# Reading a minibinder's interface with a YrhB domain protein

The surface our binder covers has two neighbouring parts: the start of a helix, which presents a leucine, an arginine and a tryptophan, and the edge of a sheet, which offers backbone for pairing. It belongs to a YrhB domain-containing protein from Actinomycetes.

Target sequence: MILRDAWHRAQEMLDSTIRVRHPVEIVICAVVEHETAWAFAYNTRPFLENADFLAGLVGNGPVVVPKNGDSPFLASSARPILEQLDQLDQLASEA

Starting minibinder, 72 residues: SRHESDVELTLDAADRLLARVRRNGIPSSDVVLRFPDDEATVRVRVAGSGVSPSDPANEDAVLDAVVAALRA

Predicted starting complex, target first:
């Protein structure tokens, strides 16, 4: 799975979840590549472009897009995303 | 100390950069990709002396310069 495909899948995930009933535009602002998944950070455009902290999302974890084609999911915001992905890979390798 | 500069790439060029980063053993956490707008271009943050491609019109030369800056 290449970056463009993962980016589109992350956008679809946002369209079906975070963007539903949210009155303010939400954009992808960063990406991190892991060996088995992509992770996309997002927030509102006013927050990112104008520092409008009142419009910003708080506590939102990144969208994870697995490279194997599994469904995207939202990760926790409580830990660094690369640590979460490392742990998931370790658990999968024990199967 | 280190200074940082940004290089703008298309999504496809950024994907090719990340493949080179992996082949060169550079941690992916050293490469920050940011989306400056909805045109699906990315800004790659690079540390060190900056990015000086031998031929700015040649994608391979640009990507090689980014990897070199990351390894410095």
């Amino acid at each position: 799975m290449i970056l463009r495909d993962a980016w589109h899948r992350a956008q679809e995930m946002l369209d079906s979840t975070i963007r539903v009933r949210h009155p303010v535009e939400i954009v992808i602002c960063a990406v991190v590549e892991h060996e088995t998944a992509w992770a996309f950070a997002y927030n509102t455009r006013p927050f990112l472009e104008n520092a409008d902290f009142l419009a910003g999302l708080v506590g939102n974890g990144p969208v994870v897009v697995p490279k194997n084609g599994d469904s995207p999911f939202l990760a926790s915001s409580a830990r660094p995303i690369l640590e979460q992905l490392d742990q998931l890979d370790q658990l999968a390798s024990e199967a | 100390s280190r200074h940082e500069s940004d290089v703008e790439l298309t999504l496809d060029a950024a994907d090719r950069l990340l493949a080179r980063v992996r082949r060169n053993g550079i941690p992916s956490s050293d490469v920050v990709l940011r989306f400056p707008d909805d045109e699906a271009t990315v800004r790659v943050r690079v540390a060190g002396s900056g990015v000086s491609p031998s031929d700015p019109a040649n994608e391979d030369a640009v990507l090689d310069a980014v990897v070199a800056a990351l390894r410095a």

The binder's first helix lies against target Leu3, Arg4 and Trp7 and reaches across to target Glu33 and Trp38. Its second strand runs alongside target Cys29 to Val31.

Every structure and change in binding here comes from a prediction of the complex, with nothing measured at the bench. Each round mutates the parent, the best design so far, and is judged against it. Mutated residues are always the binder's.

## Round 1: Arg22 to Lys

Is Arg22 to Lys harmful or helpful to the predicted complex? Very harmful. Arg22, in the first helix, forms a salt bridge with target Glu33, close to target Lys67. With lysine, no reliable binding arrangement emerges. The charge is unchanged, so arginine's reach and broad hydrogen-bonding tip may be what counts.

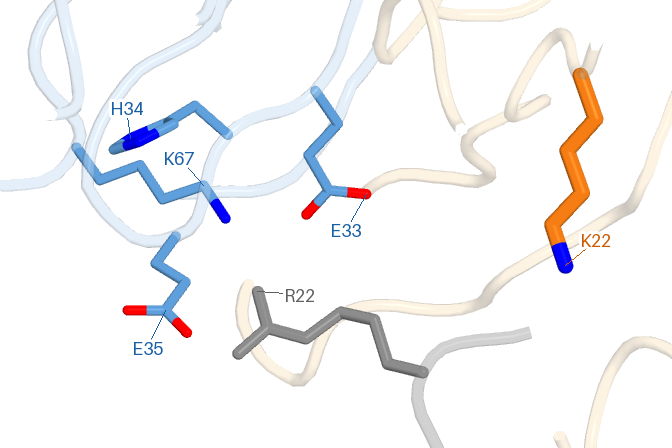
Arg22 to Lys, laid onto the parent's pose near target Glu33 and Lys67, with the old side chain gray, the new orange and the target blue. Throughout, dashed lines are the polar contacts of just the one model drawn; some don't hold up in repeat predictions, and the text doesn't count them.

## Round 2: Glu8 to Asp, Asp15 to Glu, Leu33 to Ser

Are Glu8 to Asp, Asp15 to Glu and Leu33 to Ser likely to strengthen binding? No, they probably weaken it greatly, and the binder's placement becomes uncertain. Glu8 has no lasting contact, but Asp15 rests on target Ile2 and Leu3, hydrogen-bonding to the latter's backbone. Leu33 pairs with and leans on target Val31. Serine offers little greasy surface, though we cannot single it out.

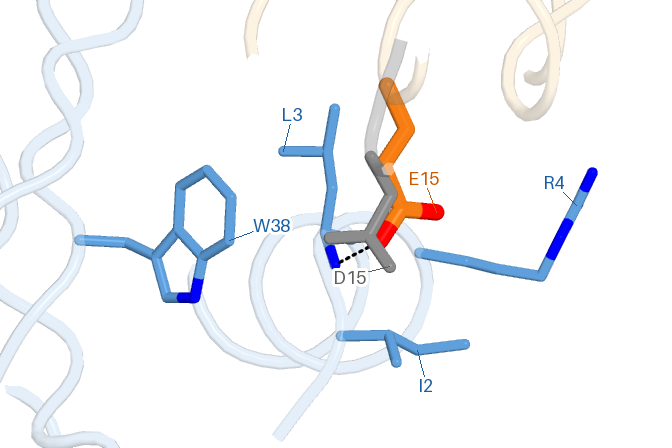
Asp15 to Glu, with target Ile2, Leu3, Arg4 and Trp38.

## Round 3: Ala19 to Glu

Does Ala19 to Glu strengthen the predicted binding? Yes, and the mutation is carried forward. Neither side chain at this helix position keeps contact with the target. Elsewhere, binder Ser28 moves its hydrogen bond from the backbone of target Glu33 to the side chain, and binder Ala40 settles against target Trp7. The benefit appears indirect.

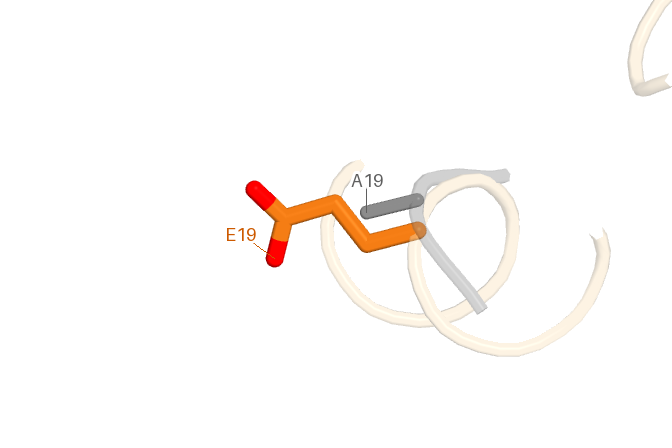
Ala19 to Glu, with no target residue close enough to draw.

## Round 4: Ser28 to Pro, Asp38 to Gly, Glu39 to Val

Do the loop mutations Ser28 to Pro, Asp38 to Gly and Glu39 to Val help or harm the modelled complex? They harm it. Proline still touches target Glu33 but loses the hydrogen bond. In the parent, Asp38 forms a salt bridge with target Arg19, hydrogen-bonds to Gln11 and the Ile28 backbone, and lies against Val27. Glycine merely grazes the target, and Val39 gives up a faint touch on target Trp7. The lost polar bonds plausibly outweigh new contacts with target Val32 and Arg45.

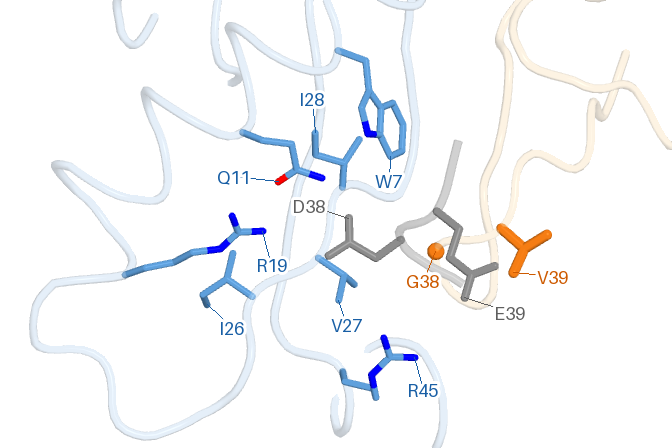
Asp38 to Gly and Glu39 to Val, with target Trp7, Gln11, Arg19, Val27 and Ile28.

## Round 5: Asp37 to Asn

Is Asp37 to Asn likely to improve binding? No, it probably weakens it. This loop aspartate sits near target Glu49, so removing its charge ought to ease repulsion. Yet Asn37 finds no stable partner, and binder Ser29 loses its backbone bond to target Glu33 and its contact with Leu82. Those distant losses may outweigh any relief.

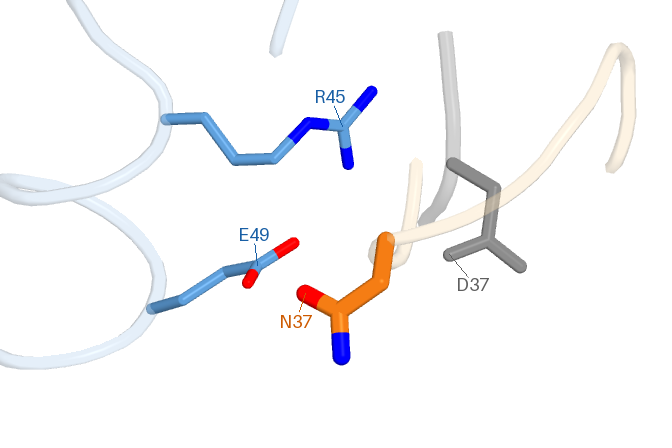
Asp37 to Asn, with target Arg45 and Glu49.

## Round 6: Asp12 to Gln, Arg22 to Lys, Ser28 to Asn

Do Asp12 to Gln, Arg22 to Lys and Ser28 to Asn strengthen binding? No, predicted binding gets much weaker, with no dependable docking. Glutamine lacks the charge for Asp12's salt bridge with target Arg4, while the other mutations alter partners of target Glu33. Lys22 was damaging alone, so we learn little about its companions.

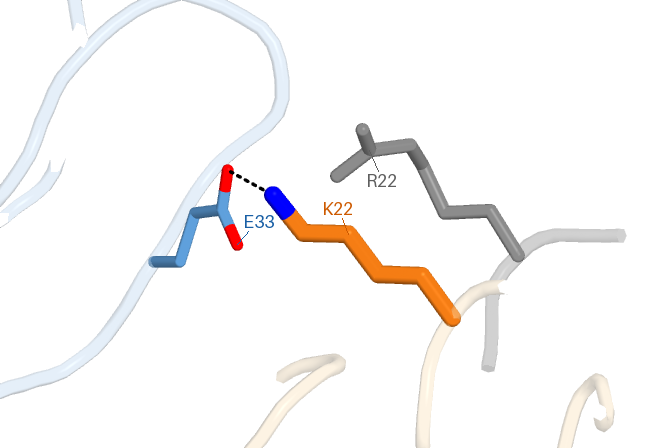
Arg22 to Lys, with target Glu33.

## Round 7: Glu39 to Met

Is Glu39 to Met helpful or harmful in the model? Severely harmful: the binder no longer has a convincing position. This loop glutamate only brushes target Trp7, and so light a contact does not explain the result.

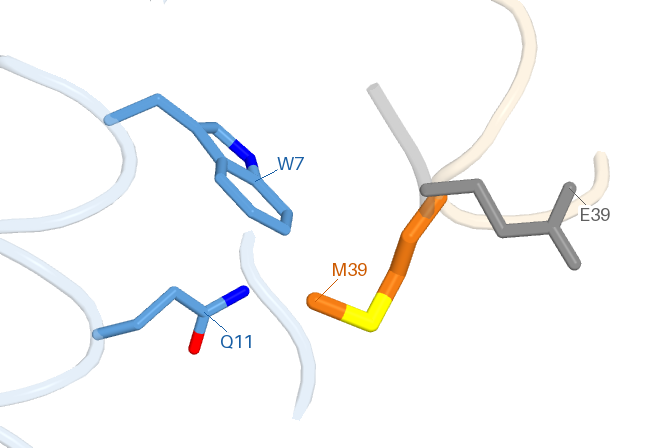
Glu39 to Met, with target Trp7 and Gln11.

## Round 8: Leu11 to Met, Asp15 to Tyr, Val31 to Leu

Are Leu11 to Met, Asp15 to Tyr and Val31 to Leu likely to tighten binding? No, they probably loosen it greatly, leaving the complex ill-defined. In the parent, Leu11 nestles among target Leu3, Arg4 and Trp7, Asp15 meets target Leu3, and loop residue Val31 skims the target's sheet. Tyrosine may crowd the helix contact, but its effect is not isolated.

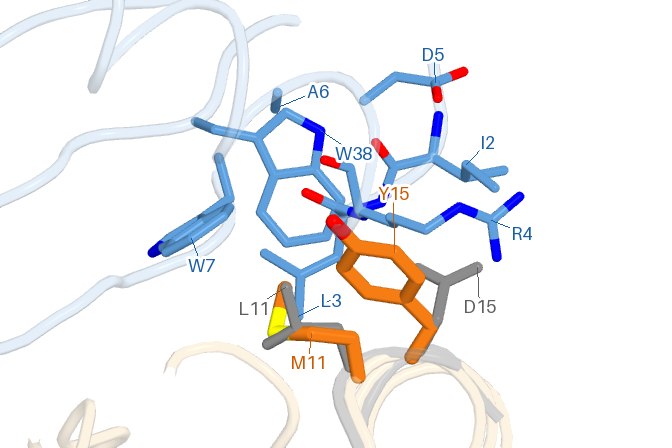
Asp15 to Tyr and Leu11 to Met, laid onto the parent's pose by target Leu3, Arg4 and Trp7.

## Round 9: Leu18 to Ile, Arg22 to Tyr, Ser28 to Asp

Do Leu18 to Ile, Arg22 to Tyr and Ser28 to Asp strengthen the computed binding? No, it gets far weaker, and no trustworthy fit is found. All three positions meet target Glu33, with Leu18 also against target Trp38. Tyrosine removes a positive partner while aspartate adds a negative neighbour, probably a poor arrangement around a glutamate.

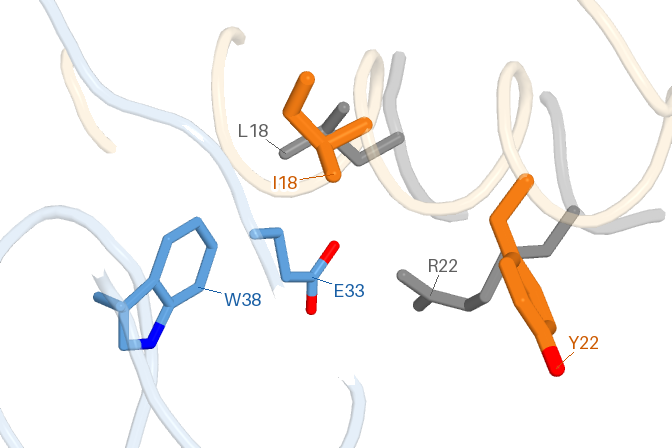
Leu18 to Ile and Arg22 to Tyr, laid onto the parent's pose by target Glu33 and Trp38.

## Round 10: Asp15 to Glu

Is Asp15 to Glu, by itself, harmful or helpful to the predicted complex? Very harmful, with the binder's placement left in doubt. Aspartate fits against target Leu3, and glutamate keeps the charge while adding a carbon. This spot seems to need a short side chain, which would also fit the result with tyrosine.

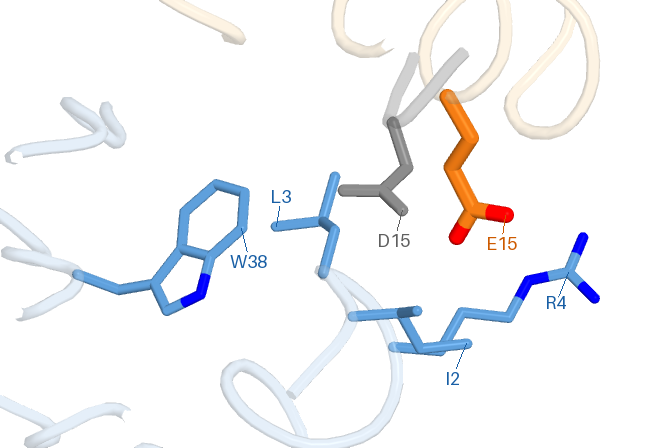
Asp15 to Glu, with target Ile2, Leu3, Arg4 and Trp38.

## Round 11: Asp12 to Glu

Is Asp12 to Glu likely to strengthen binding? No, it probably weakens it sharply, and no credible complex appears. Glutamate could in principle preserve this helix position's salt bridge with target Arg4, so charge alone cannot account for the loss.

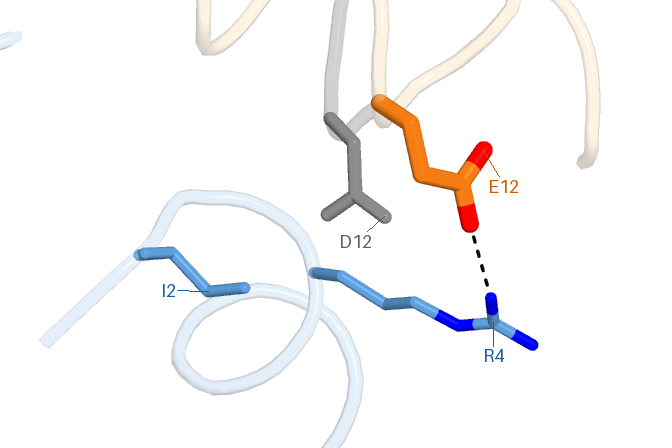
Asp12 to Glu, with target Ile2 and Arg4.

## Round 12: Ser29 to Met

Does Ser29 to Met strengthen binding? No, it is predicted to get much weaker. The loop serine touches target Leu82 and bonds backbone to backbone with target Glu33. Methionine just grazes target Val32, and the binder shifts, pulling its Leu11 off target Trp7 and its Leu18 off target Glu33. The larger side chain apparently does not fit.

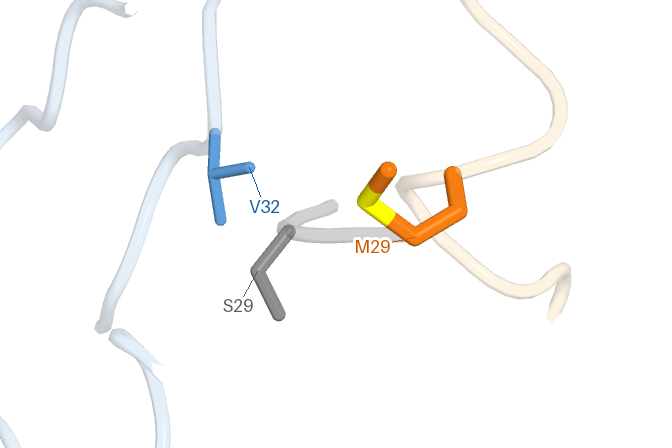
Ser29 to Met near target Val32, with the old binder laid onto the new pose.

## Round 13: Leu11 to Met, Asp12 to Glu, Val31 to Phe

Are Leu11 to Met, Asp12 to Glu and Val31 to Phe helpful or harmful in the model? Harmful, though less so than Glu12 alone. Met11 keeps leucine's partners, and Glu12 does bridge to target Arg4, so it can reach. Phe31 loses valine's light touch, and binder Ser28 and Ser29 loosen their hold on target Glu33, which may explain the decline.

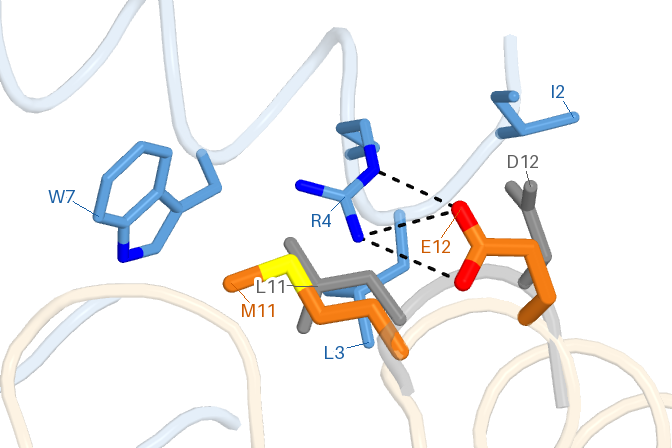
Leu11 to Met and Asp12 to Glu, with target Leu3, Arg4 and Trp7.

## Round 14: Ala13 to Leu, Asp37 to Asn, Pro56 to Phe

Are Ala13 to Leu, Asp37 to Asn and Pro56 to Phe likely to strengthen binding? Yes, likely, and all three enter the parent. Helix position 13 and loop position 56 make no lasting target contact, before or after. Asn37 sheds the repulsion with target Glu49 and brushes target Arg45, while binder Val32 comes to rest on the target's Val32. Asn37 hurt alone, so context evidently matters, and the credit belongs to the set.

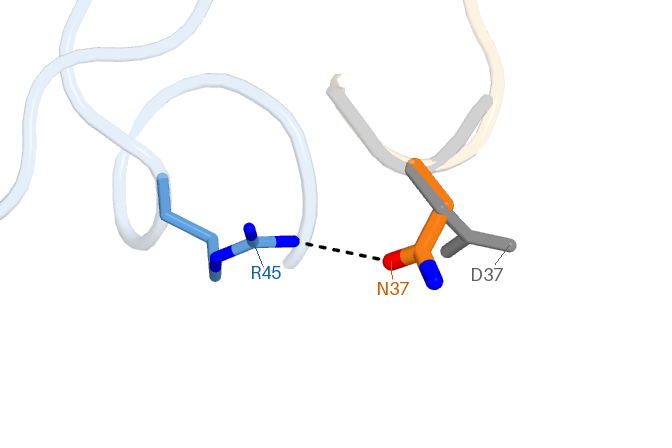
Asp37 to Asn, with target Arg45.

## Round 15: Leu11 to Tyr, Asp12 to Glu, Phe35 to Val

Do Leu11 to Tyr, Asp12 to Glu and Phe35 to Val improve predicted binding? No, it falls steeply, with no assured docking. Phe35, on the second strand, pairs with target Cys29 and packs among target Trp7, Ile28 to Val31, and Phe40. Valine probably underfills that space, although the changes facing the target's helix may contribute too.

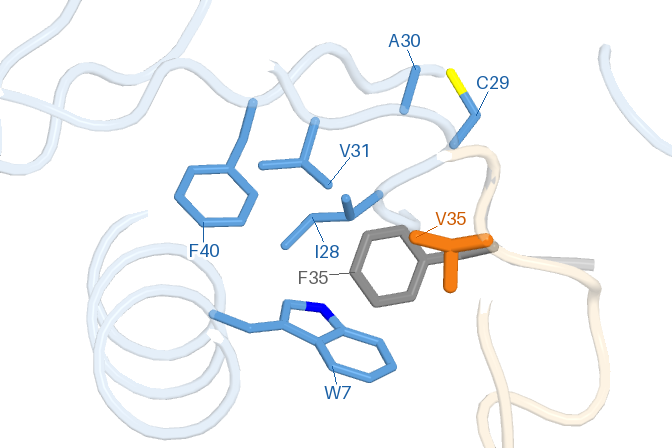
Phe35 to Val, with target Trp7, Ile28, Cys29, Ala30, Val31 and Phe40.

## Round 16: Asp12 to Gln, Asp38 to Val, Glu39 to Phe

Do Asp12 to Gln, Asp38 to Val and Glu39 to Phe harm or help the computed complex? They harm it badly. None of the new residues holds onto the target, so the salt bridges to target Arg4 and Arg19 go, along with Asp38's hydrogen bonds. Binder Glu8 picks up target Arg4 and binder Val7 meets target Trp7, apparently too little to compensate.

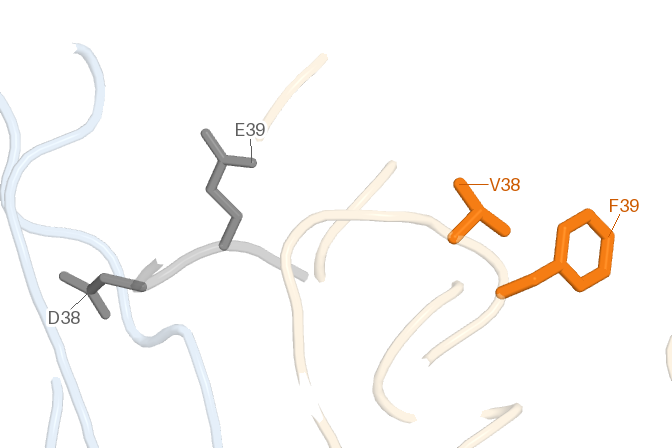
Asp38 to Val and Glu39 to Phe, with the old binder laid onto the new pose and no target residue close enough to draw.

## Round 17: Leu11 to Val, Phe35 to Met, Asp38 to Met

Are Leu11 to Val, Phe35 to Met and Asp38 to Met likely to strengthen binding? No, they probably weaken it drastically, and the binder finds no clear seat. Valine is shorter beside target Trp7, Met35 lacks the flat ring, and Met38 cannot form a salt bridge with target Arg19. Any of these could matter.

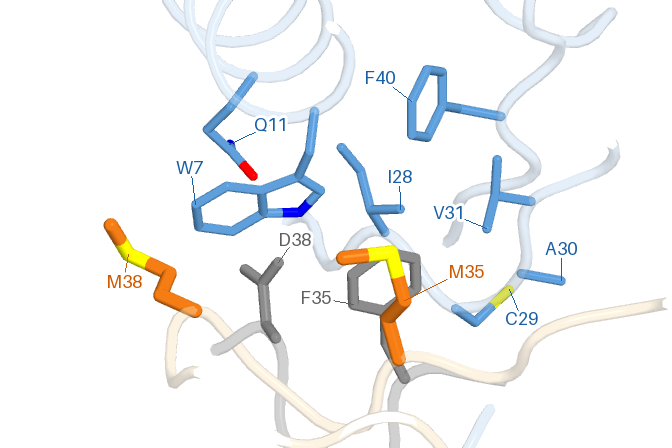
Phe35 to Met and Asp38 to Met, with target Trp7, Gln11, Ile28, Val31 and Phe40.

## Round 18: Leu33 to Val

Does Leu33 to Val strengthen the modelled binding? No, it gets far weaker, and the docking becomes unreliable. Valine suits strands and could still pair through its backbone with target Val31. Leucine's longer hydrophobic reach is therefore the likely requirement, consistent with the serine variant.

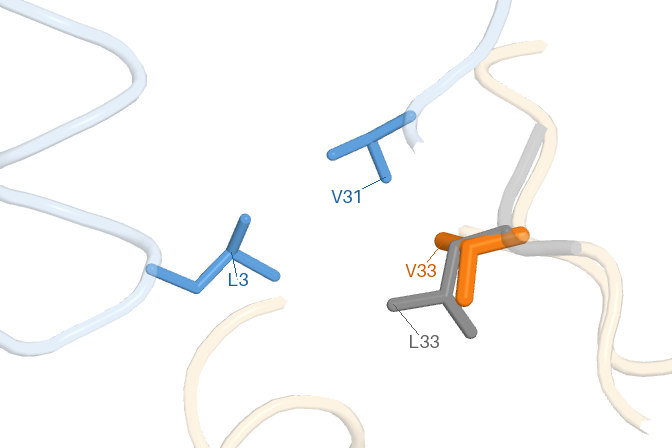
Leu33 to Val, with target Leu3 and Val31.

## Round 19: Val31 to Ile, Ala47 to Pro, Asn58 to Asp

Are Val31 to Ile, Ala47 to Pro and Asn58 to Asp harmful or helpful to the predicted complex? Helpful, and they are kept. Ile31 skims target Val31 and Val32 just as valine does. Position 47, in the third strand, and loop position 58 remain without steady target contact. Binder Ser28 even loses some packing on target Glu33, so the contacts leave this gain unexplained.

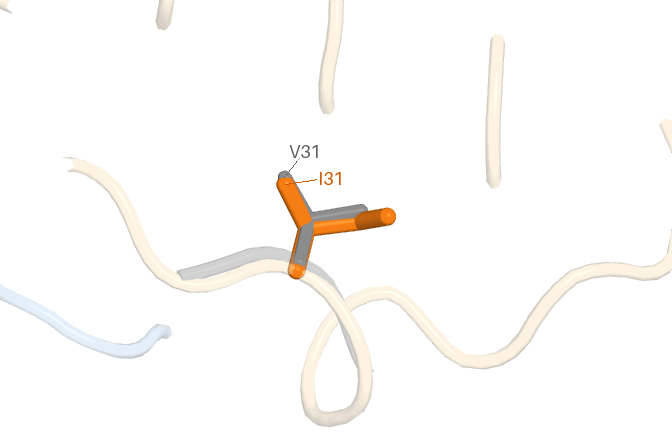
Val31 to Ile, with no target residue close enough to draw.

## What this target wants from a binder

The best design comes from round 19 and combines Leu13, Glu19, Ile31, Asn37, Pro47, Phe56 and Asp58. Its interface is confidently modelled, and its predicted binding is far better than the starting design's.

Final sequence: SRHESDVELTLDLADRLLERVRRNGIPSSDIVLRFPNDEATVRVRVPGSGVSPSDFADEDAVLDAVVAALRA

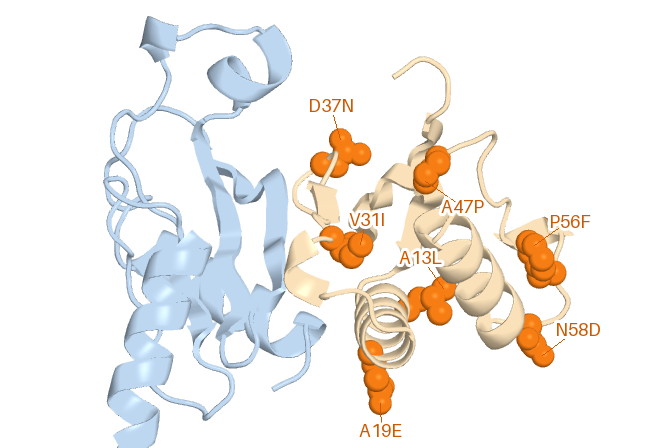
The final complex, with the target pale blue, the binder pale orange and side chains that differ from the start as orange spheres.

The predictions favor a hydrophobic centre: binder Leu11 against target Leu3 and Trp7, Leu18 against target Trp38, and Leu33 and aromatic Phe35 on a strand paired with target Val31 and Cys29.

Around it, they favor short acids on the binder: Asp12 at target Arg4, Asp15 beside target Leu3, and Asp38 at target Arg19 and Gln11. Target Glu33 is best met by binder Arg22 and Ser28, with a small Ser29 alongside. Leu11, Leu18, Ser28, Phe35 and Asp38 change only in combinations, so their individual importance is inferred.

The predictions argue against even conservative swaps at binder positions 12, 15, 22 and 33, against methionine at 29 or 39, and against adding negative charge near target Glu33. They favor preserving the established contacts and varying positions at or beyond the rim, where all the retained mutations lie.